# Substitutions in a minibinder against a DUF4864 domain-containing protein

An isoleucine sits in a short loop between two helices of the target, a DUF4864 domain-containing protein, offering a hydrophobic foothold between a serine and an aspartate. An 81-residue helical minibinder is modelled across this site. All structures and binding effects described here are computed rather than measured.

Target sequence: MKLKKLISTCLALVLLSACSTSSPFKSLTAGACSGEQKQLVDDHISSQISAISKQDWPLAYSFAAKSFQDSIDLTSFEVIITDSYSFLIDNQGITFGGCEIKEDKIFQEVTVNSSNGKIDLSYRLSTVDEKLGVEAANLAEQSTALTT

Starting binder: EELAEIILRRFVRKKLRGNDSLAELIYYLIKRYYERLRANGNRDALRRLERAIRRILKRNNVPFDYYEFEFIIEILYREAQ

A model of the two together, with the target as the first chain:
């Protein structure tokens, strides 16, 4: 009887793991993000910015998409943030705007409060392997808007 | 927007053909380096940024050595005339 209960408990844990594989990012529908999608995206971005503010570069880097990590190593990531995005290190809070899905990417508007005023960013995230990853913040969206 | 910035952006996109997101980042970092250099910025910060640009390019199999970096800066000055 105890062995059968242990087997049932193990099966329940496996079923919970299987449920987690049905993430809200398995299939992206163009348009506004669902409430669940937006909450997960906002939490992901908040966690990365929190790691940046603590200067925990390995942790902050872990939130980046694999495609970003393949192109940009940890040392270069730190230099980019400290040189060009230092307002994230010294941020005085963030607020989230609209969340939109297009071209199989997620675009989340973020406003960063800093001592020098407010900075508006557009975050682009991928969902490769059903895992959120930050691909760009303002650089790619700003350049896309200017060139296309 | 300045003509020199358009020409720099096209040059970087040609160097990084097939990776538009990385090309835009490299363009921004070179432009950032140029702005700091013109403003007589901190030498250690300039060196770290220049090394980061080259490290990123090497990681992506795009050789962009110091000589090529100086050439890009010269393009900015000439095309701004």
């Amino acid at each position: 009887m105890k062995l059968k209960k242990l087997i049932s408990t193990c099966l329940a844990l496996v079923l919970l793991s299987a449920c987690s594989t049905s993430s809200p990012f398995k299939s992206l529908t163009a348009g506004a993000c669902s409430g669940e999608q937006k909450q997960l995206v906002d939490d992901h971005i908040s966690s990365q910015i929190s790691a940046i503010s603590k200067q925990d570069w390995p942790l902050a880097y872990s939130f980046a998409a694999k495609s970003f990590q393949d192109s940009i190593d940890l040392t270069s990531f730190e230099v980019i943030i400290t040189d060009s995005y230092s307002f994230l290190i010294d941020n005085q809070g963030i607020t989230f705007g609209g969340c939109e899905i297009k071209e199989d990417k997620i675009f989340q508007e973020v406003t960063v409060n800093s001592s020098n005023g407010k900075i508006d960013l557009s975050y682009r995230l991928s969902t490769v392997d059903e895992k959120l990853g930050v691909e760009a913040a303002n650089l790619a969206e700003q350049s896309t808007a200017l060139t296309t | 927007e300045e003509l020199a910035e358009i020409i720099l952006r096209r040059f970087v996109r040609k160097k990084l053909r097939g990776n538009d997101s990385l090309a835009e980042l490299i363009y921004y970092l070179i432009k950032r380096y140029y702005e700091r250099l013109r403003a007589n910025g901190n030498r250690d910060a300039l060196r770290r940024l220049e090394r980061a640009i080259r490290r990123i390019l090497k990681r992506n199999n795009v050789p962009f050595d110091y000589y090529e970096f100086e050439f890009i800066i010269e393009i900015l000055y000439r095309e701004a005339q």

That isoleucine is target Ile72, and binder Leu25, Ile56 and Arg59 gather around it. The binder's second helix also reaches target Ile80, Asp83, Ser84 and Arg124, while its third lies along the stretch from target Gln69 to Val79. Each variant is built from and compared with the working design, the best one so far.

## Variant 1: Y27W, L29M, A52L

Under these substitutions, predicted affinity goes up. On helix 3, Leu52 keeps alanine's contacts with target Ser76 and Val79 and extends to Ile80, plausibly filling hydrophobic space. On helix 2, Met29 rests against target Ile80 as leucine did, and position 27 still has no steady partner. Binder Leu25 also gains target Ile80. All three substitutions are carried forward.

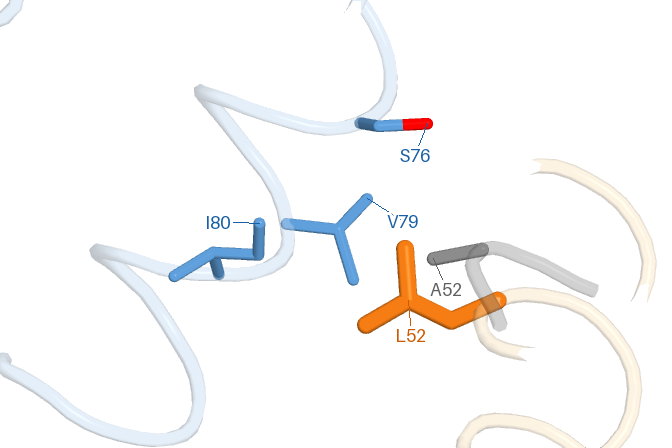
A52L beside target Ser76, Val79 and Ile80, with the old side chain gray, the new one orange and target residues blue. Here and below, any dashes link polar atoms that lie close in one sampled model; only those that persist from model to model count as bonds in the text.

## Variant 2: L22E, E24V, Y28E, R48P

This set reads as a large predicted loss for binding, and no reliable bound arrangement emerges. Glu28 replaces a helix 2 ring that lay against target Ser84, Tyr85 and Leu139. Pro48 removes a salt bridge to target Asp83 and may distort helix 3. Binder positions 22 and 24 had little contact to lose.

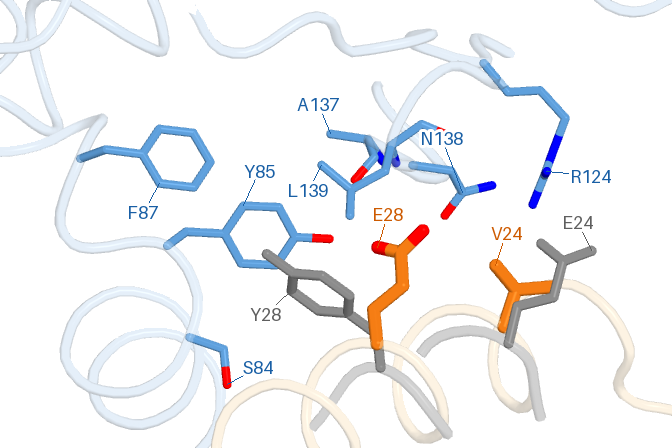
Y28E and E24V, overlaid on the earlier pose, near target Tyr85, Arg124 and Leu139.

## Variant 3: R9E, S21M, K31Y, R32S

Predicted target engagement improves relative to the working design. On helix 2, Met21 trades serine's hydrogen bond to target Arg124 for packing against Phe68, and binder Tyr31 newly meets target Leu139. Ser32 still hydrogen-bonds to target Ser84, while position 9 on helix 1 remains without a steady contact. Added nonpolar packing may explain the gain. All four join the working design.

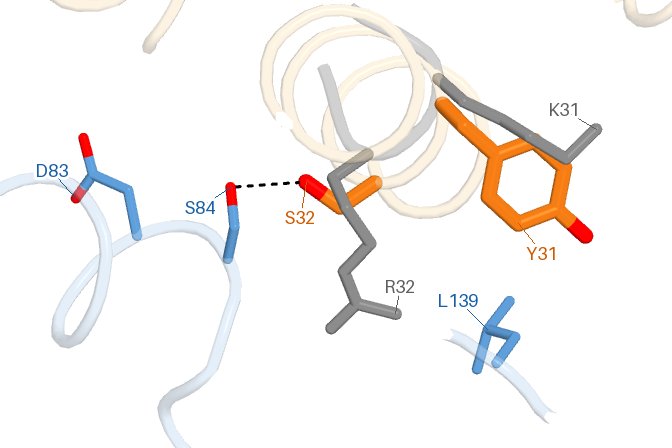
R32S and K31Y with target Asp83, Ser84 and Leu139.

## Variant 4: Y28V, Y33F, R38K

This mutant is expected to bind less avidly than the working design. Val28 still touches target Tyr85 but lacks tyrosine's hydrogen bond to the Ser84 backbone and its packing against Ser84 and Leu139. Binder Leu52 also loses target Ile80. Positions 33 and 38 on helix 2 have no steady partners, though indirect effects cannot be excluded.

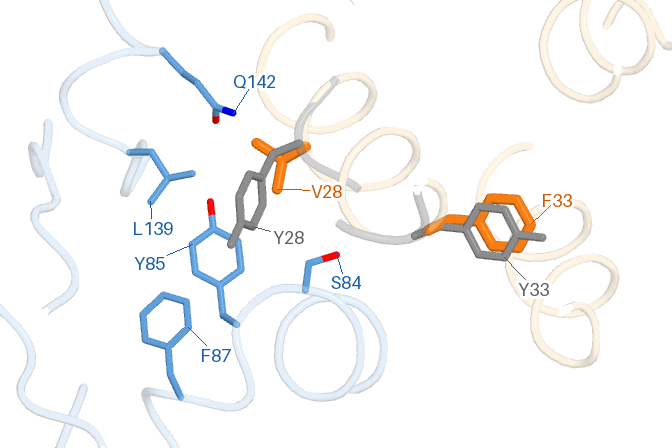
Y28V and Y33F with target Ser84, Tyr85 and Leu139.

## Variant 5: E24R, L52M, R55D, R59Y

Due to these changes, the modelled interaction is severely undermined, leaving no dependable placement. In the working design, Glu24 forms a salt bridge with target Arg124, and Arg55 with target Asp73, so both charge reversals probably introduce repulsion. The well-packed Leu52 is also replaced, as is Arg59, which hydrogen-bonded to the backbone of target Gln69 and Asp70.

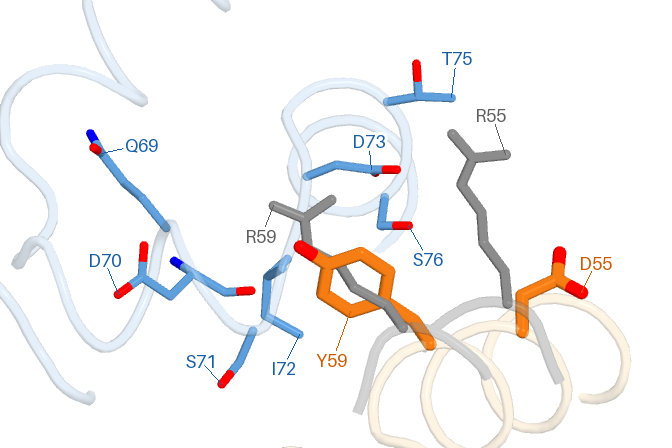
R59Y and R55D, overlaid on the earlier pose, near target Gln69, Asp70 and Asp73.

## Variant 6: L22A, Y28W, M29F, R59K

Adding these substitutions is predicted to make binding much weaker, with the binder's position uncertain. Larger rings at 28 and 29 may crowd target Tyr85 and Ile80, while Ala22 shortens a side chain that grazed target Ile72. Lys59 keeps the charge but lacks arginine's branched array of hydrogen-bond donors.

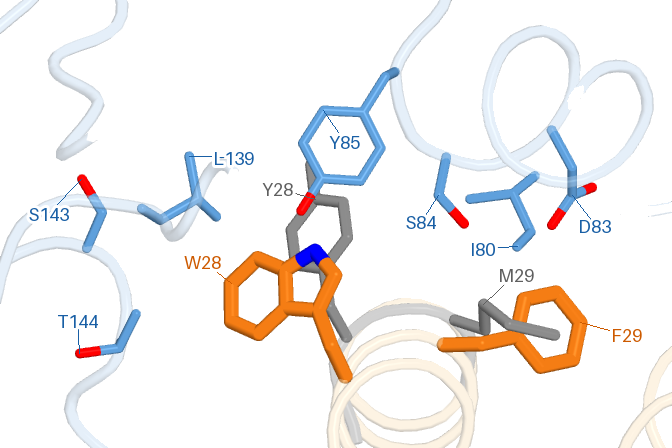
Y28W and M29F with target Ile80, Ser84, Tyr85 and Leu139.

## Variant 7: R36Q, R48T, L52I, R55F

Under this set, predicted affinity falls sharply, and no credible complex results. Arg36 on helix 2 bonded to the backbone of target Asp83, while Arg48 and Arg55 paired with target Asp83 and Asp73, respectively. Removing these positive charges probably suits the acidic surface poorly, and the β-branched Ile52 may fit differently from leucine.

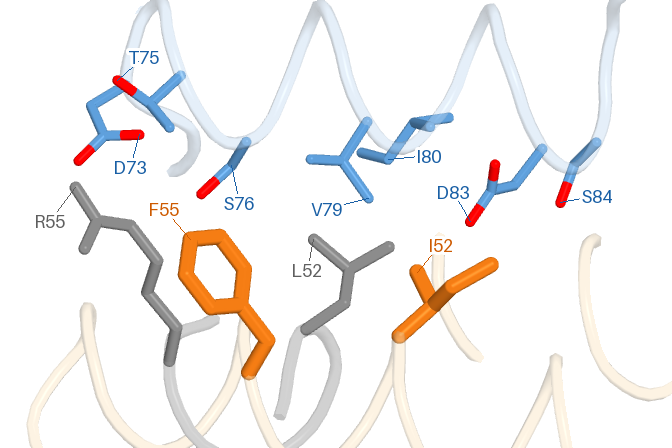
L52I and R55F with target Asp73, Ser76, Val79 and Ile80.

## Variant 8: L22F, S32K, R36H, R55H

These changes amount to a large computed loss, and the binder shifts. His55 hydrogen-bonds to target Asp73 but, being shorter and mostly neutral, supplies neither the salt bridge nor the contacts with Thr75 and Ser76. His36 lets go of target Asp83, and Lys32 loses the hydrogen bond to target Ser84. Closer packing of Phe22 against target Ser71 and Ile72 does not compensate.

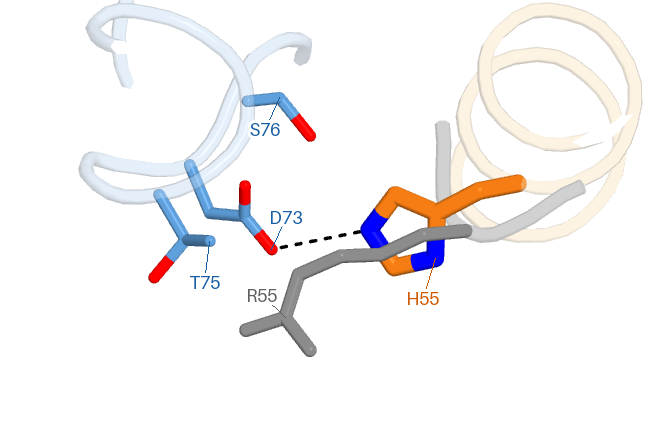
R55H with target Asp73, Thr75 and Ser76.

## Variant 9: E24Q, Y28M, I56L, R59Q

Predicted engagement is greatly reduced. Gln59 keeps none of arginine's steady contacts with target Gln69 through Asp73. Neutral Gln24 hydrogen-bonds to target Arg124 and Asn138 but cannot form a salt bridge, and Met28 loses target Ser84. Leu56 meets target Ile72 as isoleucine did, so the lost polar interactions seem the likelier cause.

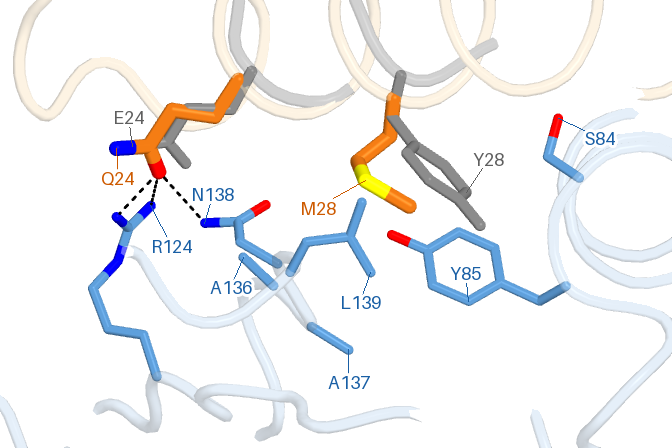
Y28M and E24Q with target Ser84, Tyr85, Arg124 and Asn138.

## Variant 10: E5K, L8I, Y28V, A45R

This mutant is expected to bind more avidly than the working design. Two previously unengaged positions find partners: Lys5 on helix 1 lies against target Glu141, and Arg45, in a loop, forms a salt bridge with target Asp83. Position 8 still has no steady contact. Binder Met21 gains target Ser67, and Glu24 gains a backbone hydrogen bond to target Gln142 while losing its hydrogen bond to Asn138.

Val28 again touches only target Tyr85. Because Y28V also appears in the unfavorable variant 4, the new positive charges plausibly supply the benefit, though neither is tested alone. All four substitutions are carried forward.

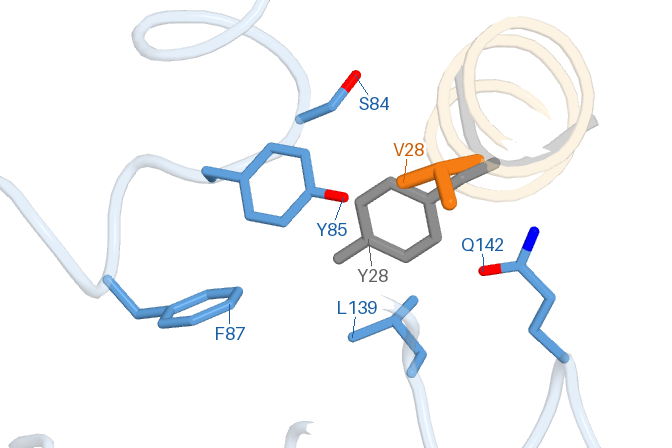
Y28V with target Ser84, Tyr85, Leu139 and Gln142.

## Variant 11: E9A, E24D, E50L

With these substitutions, the modelled interaction is essentially undisturbed. Asp24, shorter but still acidic, preserves the salt bridge to target Arg124 and adds a hydrogen bond to Asn138. Ala9 settles against target Ala145 and Leu146, which glutamate only brushed, and position 50 on helix 3 remains unengaged. The working design is retained.

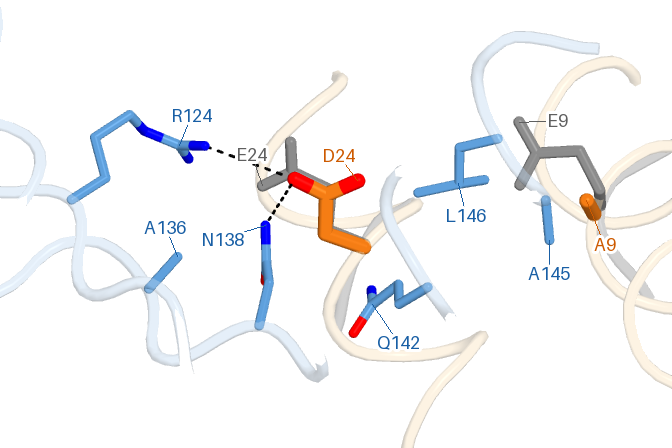
E24D and E9A with target Arg124, Asn138, Ala145 and Leu146.

## Variant 12: R45K, L52R, R59L

Adding this set is predicted to weaken binding greatly, and the binder sits differently. Lys45 loses the salt bridge to target Asp83 despite its charge. Arg52, probably ill suited to nonpolar target Val79 and Ile80, holds no steady contact. Leu59, whose side chain cannot donate hydrogen bonds, merely skims target Asp70 and Ser71.

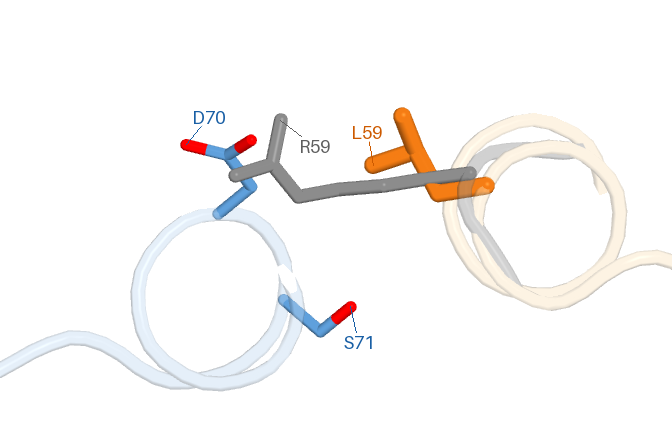
R59L near target Asp70 and Ser71, with the old binder overlaid on the new pose.

## Variant 13: K5L, L22F, E24S, R59Q

Under these changes, predicted affinity drops steeply, and the binder cannot be placed reliably. Leu5 and Ser24 remove charges that complemented target Glu141 and Arg124. Gln59 may again fall short of the target backbone, and Phe22 adds bulk where leucine now fits against target Ser71 and Ile72.

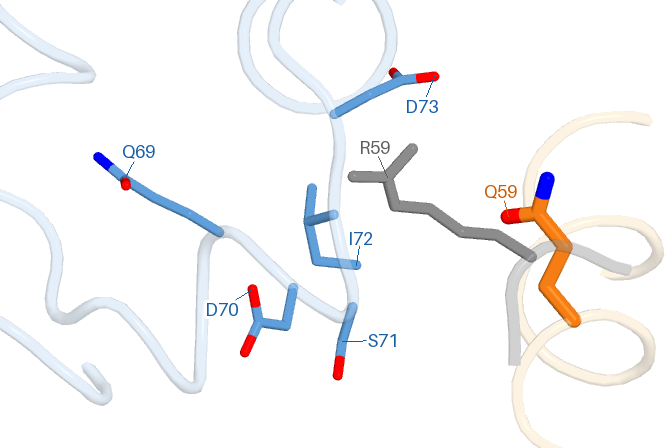
R59Q with target Gln69 through Asp73.

## Variant 14: W27A, R55Y, R59N

This combination is a large predicted loss, accompanied by a shift of the binder. Tyr55 offers only a hydrogen bond to target Asp73, and Asn59 scarcely reaches target Ser71, suggesting that neutral polar groups replace these arginines poorly. Ala27 also gives up the packing against target Gln142 and Ala145 that Trp27 makes in the working design.

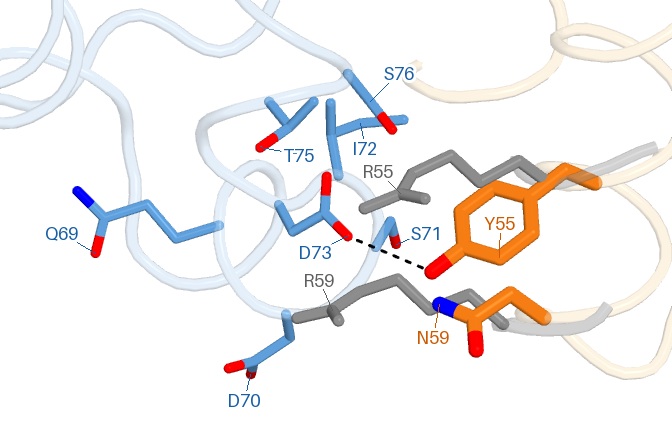
R59N and R55Y with target Ser71, Asp73 and Ser76.

## Variant 15: K5R, I6R, M29L, R55H

Computed engagement is far below that of the working design. His55 again reduces arginine's network to a hydrogen bond with target Asp73. On helix 1, Arg5 loses target Glu141, and position 6 stays out of steady contact. Leu29 preserves packing against target Ile80. The parallel with variant 8 implicates R55H without isolating it.

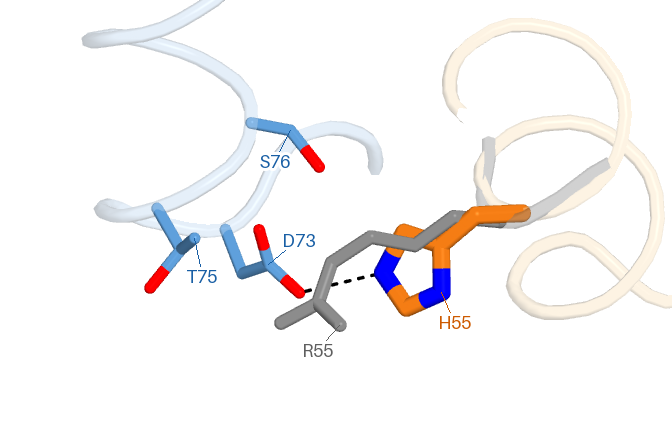
R55H beside target Asp73, Thr75 and Ser76.

## Variant 16: E9D, L22V, R48Q, L52Y

This mutant is expected to bind far less avidly. Tyr52 hydrogen-bonds to target Ser76 but abandons Val79 and Ile80, perhaps because its ring is too large for leucine's place. Gln48 loses the salt bridge to target Asp83, the shorter Val22 misses target Ser71 and Ile72, and Asp9 loses an already marginal contact.

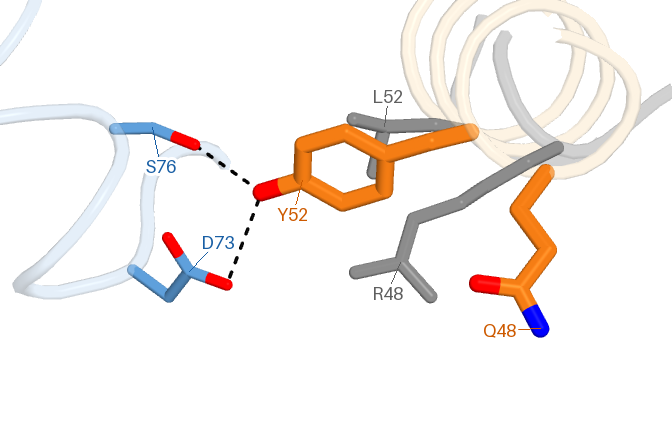
L52Y and R48Q with target Asp73 and Ser76, the old binder overlaid on the new pose.

## Variant 17: W27Y, M29Q, R45S, V62I

Due to these substitutions, the predicted interaction is strongly undermined. Tyr27 loses tryptophan's contacts with target Gln142 and Ala145, and Ser45 loses the salt bridge to target Asp83. These losses appear to outweigh the hydrogen bond that Gln29, still against target Ile80, adds to Ser84. Loop position 62 has no steady partner either way.

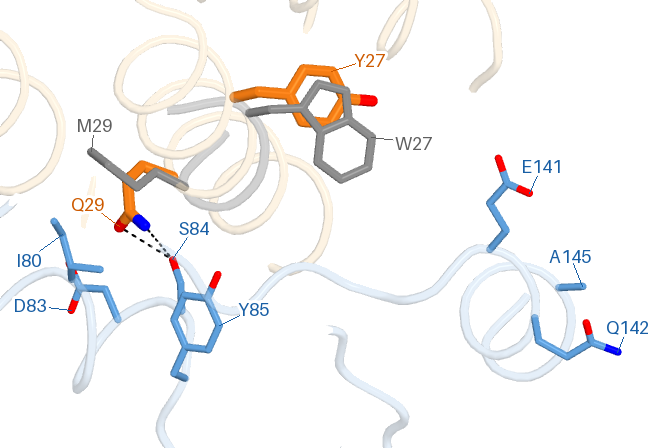
M29Q and W27Y with target Ile80, Ser84, Gln142 and Ala145.

## Variant 18: E9D, R13Q, L22A, I56P

Adding these changes is predicted to make binding much weaker, with no trustworthy bound structure. Pro56 probably disrupts helix 3 where isoleucine met target Ile72, and Ala22 trims another neighbor of that residue. On helix 1, Gln13 replaces an arginine that hydrogen-bonded to the backbone of target Leu146, while Asp9 alters a peripheral contact.

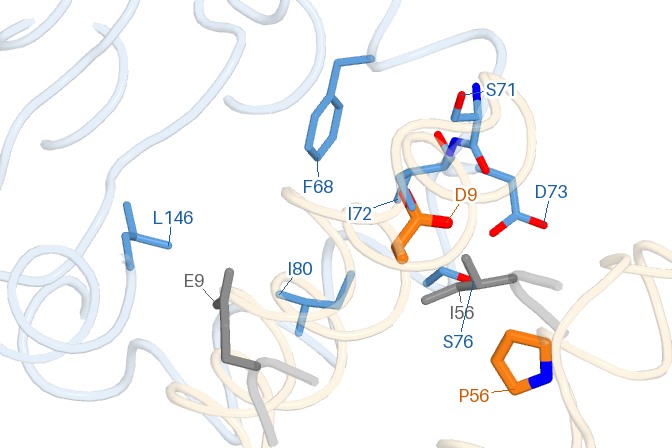
I56P and E9D, overlaid on the earlier pose, near target Ile72 and Leu146.

## The resulting design

The best design is variant 10, which has a confidently modelled interface and is predicted to bind far better than the start. It carries E5K, L8I, R9E, S21M, Y27W, Y28V, L29M, K31Y, R32S, A45R and A52L.

Final binder: EELAKIIIERFVRKKLRGNDMLAELIWVMIYSYYERLRANGNRDRLRRLERLIRRILKRNNVPFDYYEFEFIIEILYREAQ

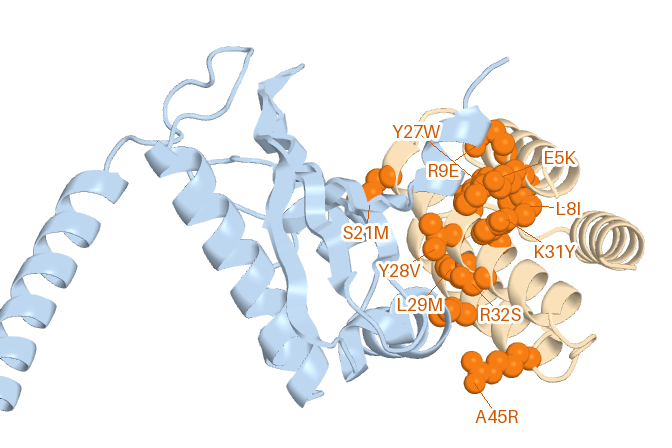
The whole final complex, with the target pale blue, the binder pale orange and side chains that differ from the start as orange spheres.

## What this target wants from a binder

Because the substitutions come in groups, preferences at single positions are inferences. On helix 3, the predictions favor Arg55 to pair with target Asp73 and Arg59 to bond to the backbone of target Gln69 and Asp70. Every variant replacing either fares far worse. They also favor arginines at binder positions 36, 45 and 48 around target Asp83, Lys5 beside target Glu141, and either glutamate or aspartate at 24 opposite target Arg124.

For the hydrophobic surface of target Phe68, Ile72, Val79 and Ile80, the predictions favor medium-sized nonpolar side chains: binder Met21, Leu22, Leu25, Met29, Leu52 and Ile56. Binder Trp27 extends the packing to target Gln142 and Ala145, while valine at 28 is acceptable in some combinations.

The changes to avoid, by these predictions, are neutralizing or reversing the paired charges, placing proline in helix 3, shrinking binder Leu22 or Trp27, and putting a charged or aromatic side chain at position 52.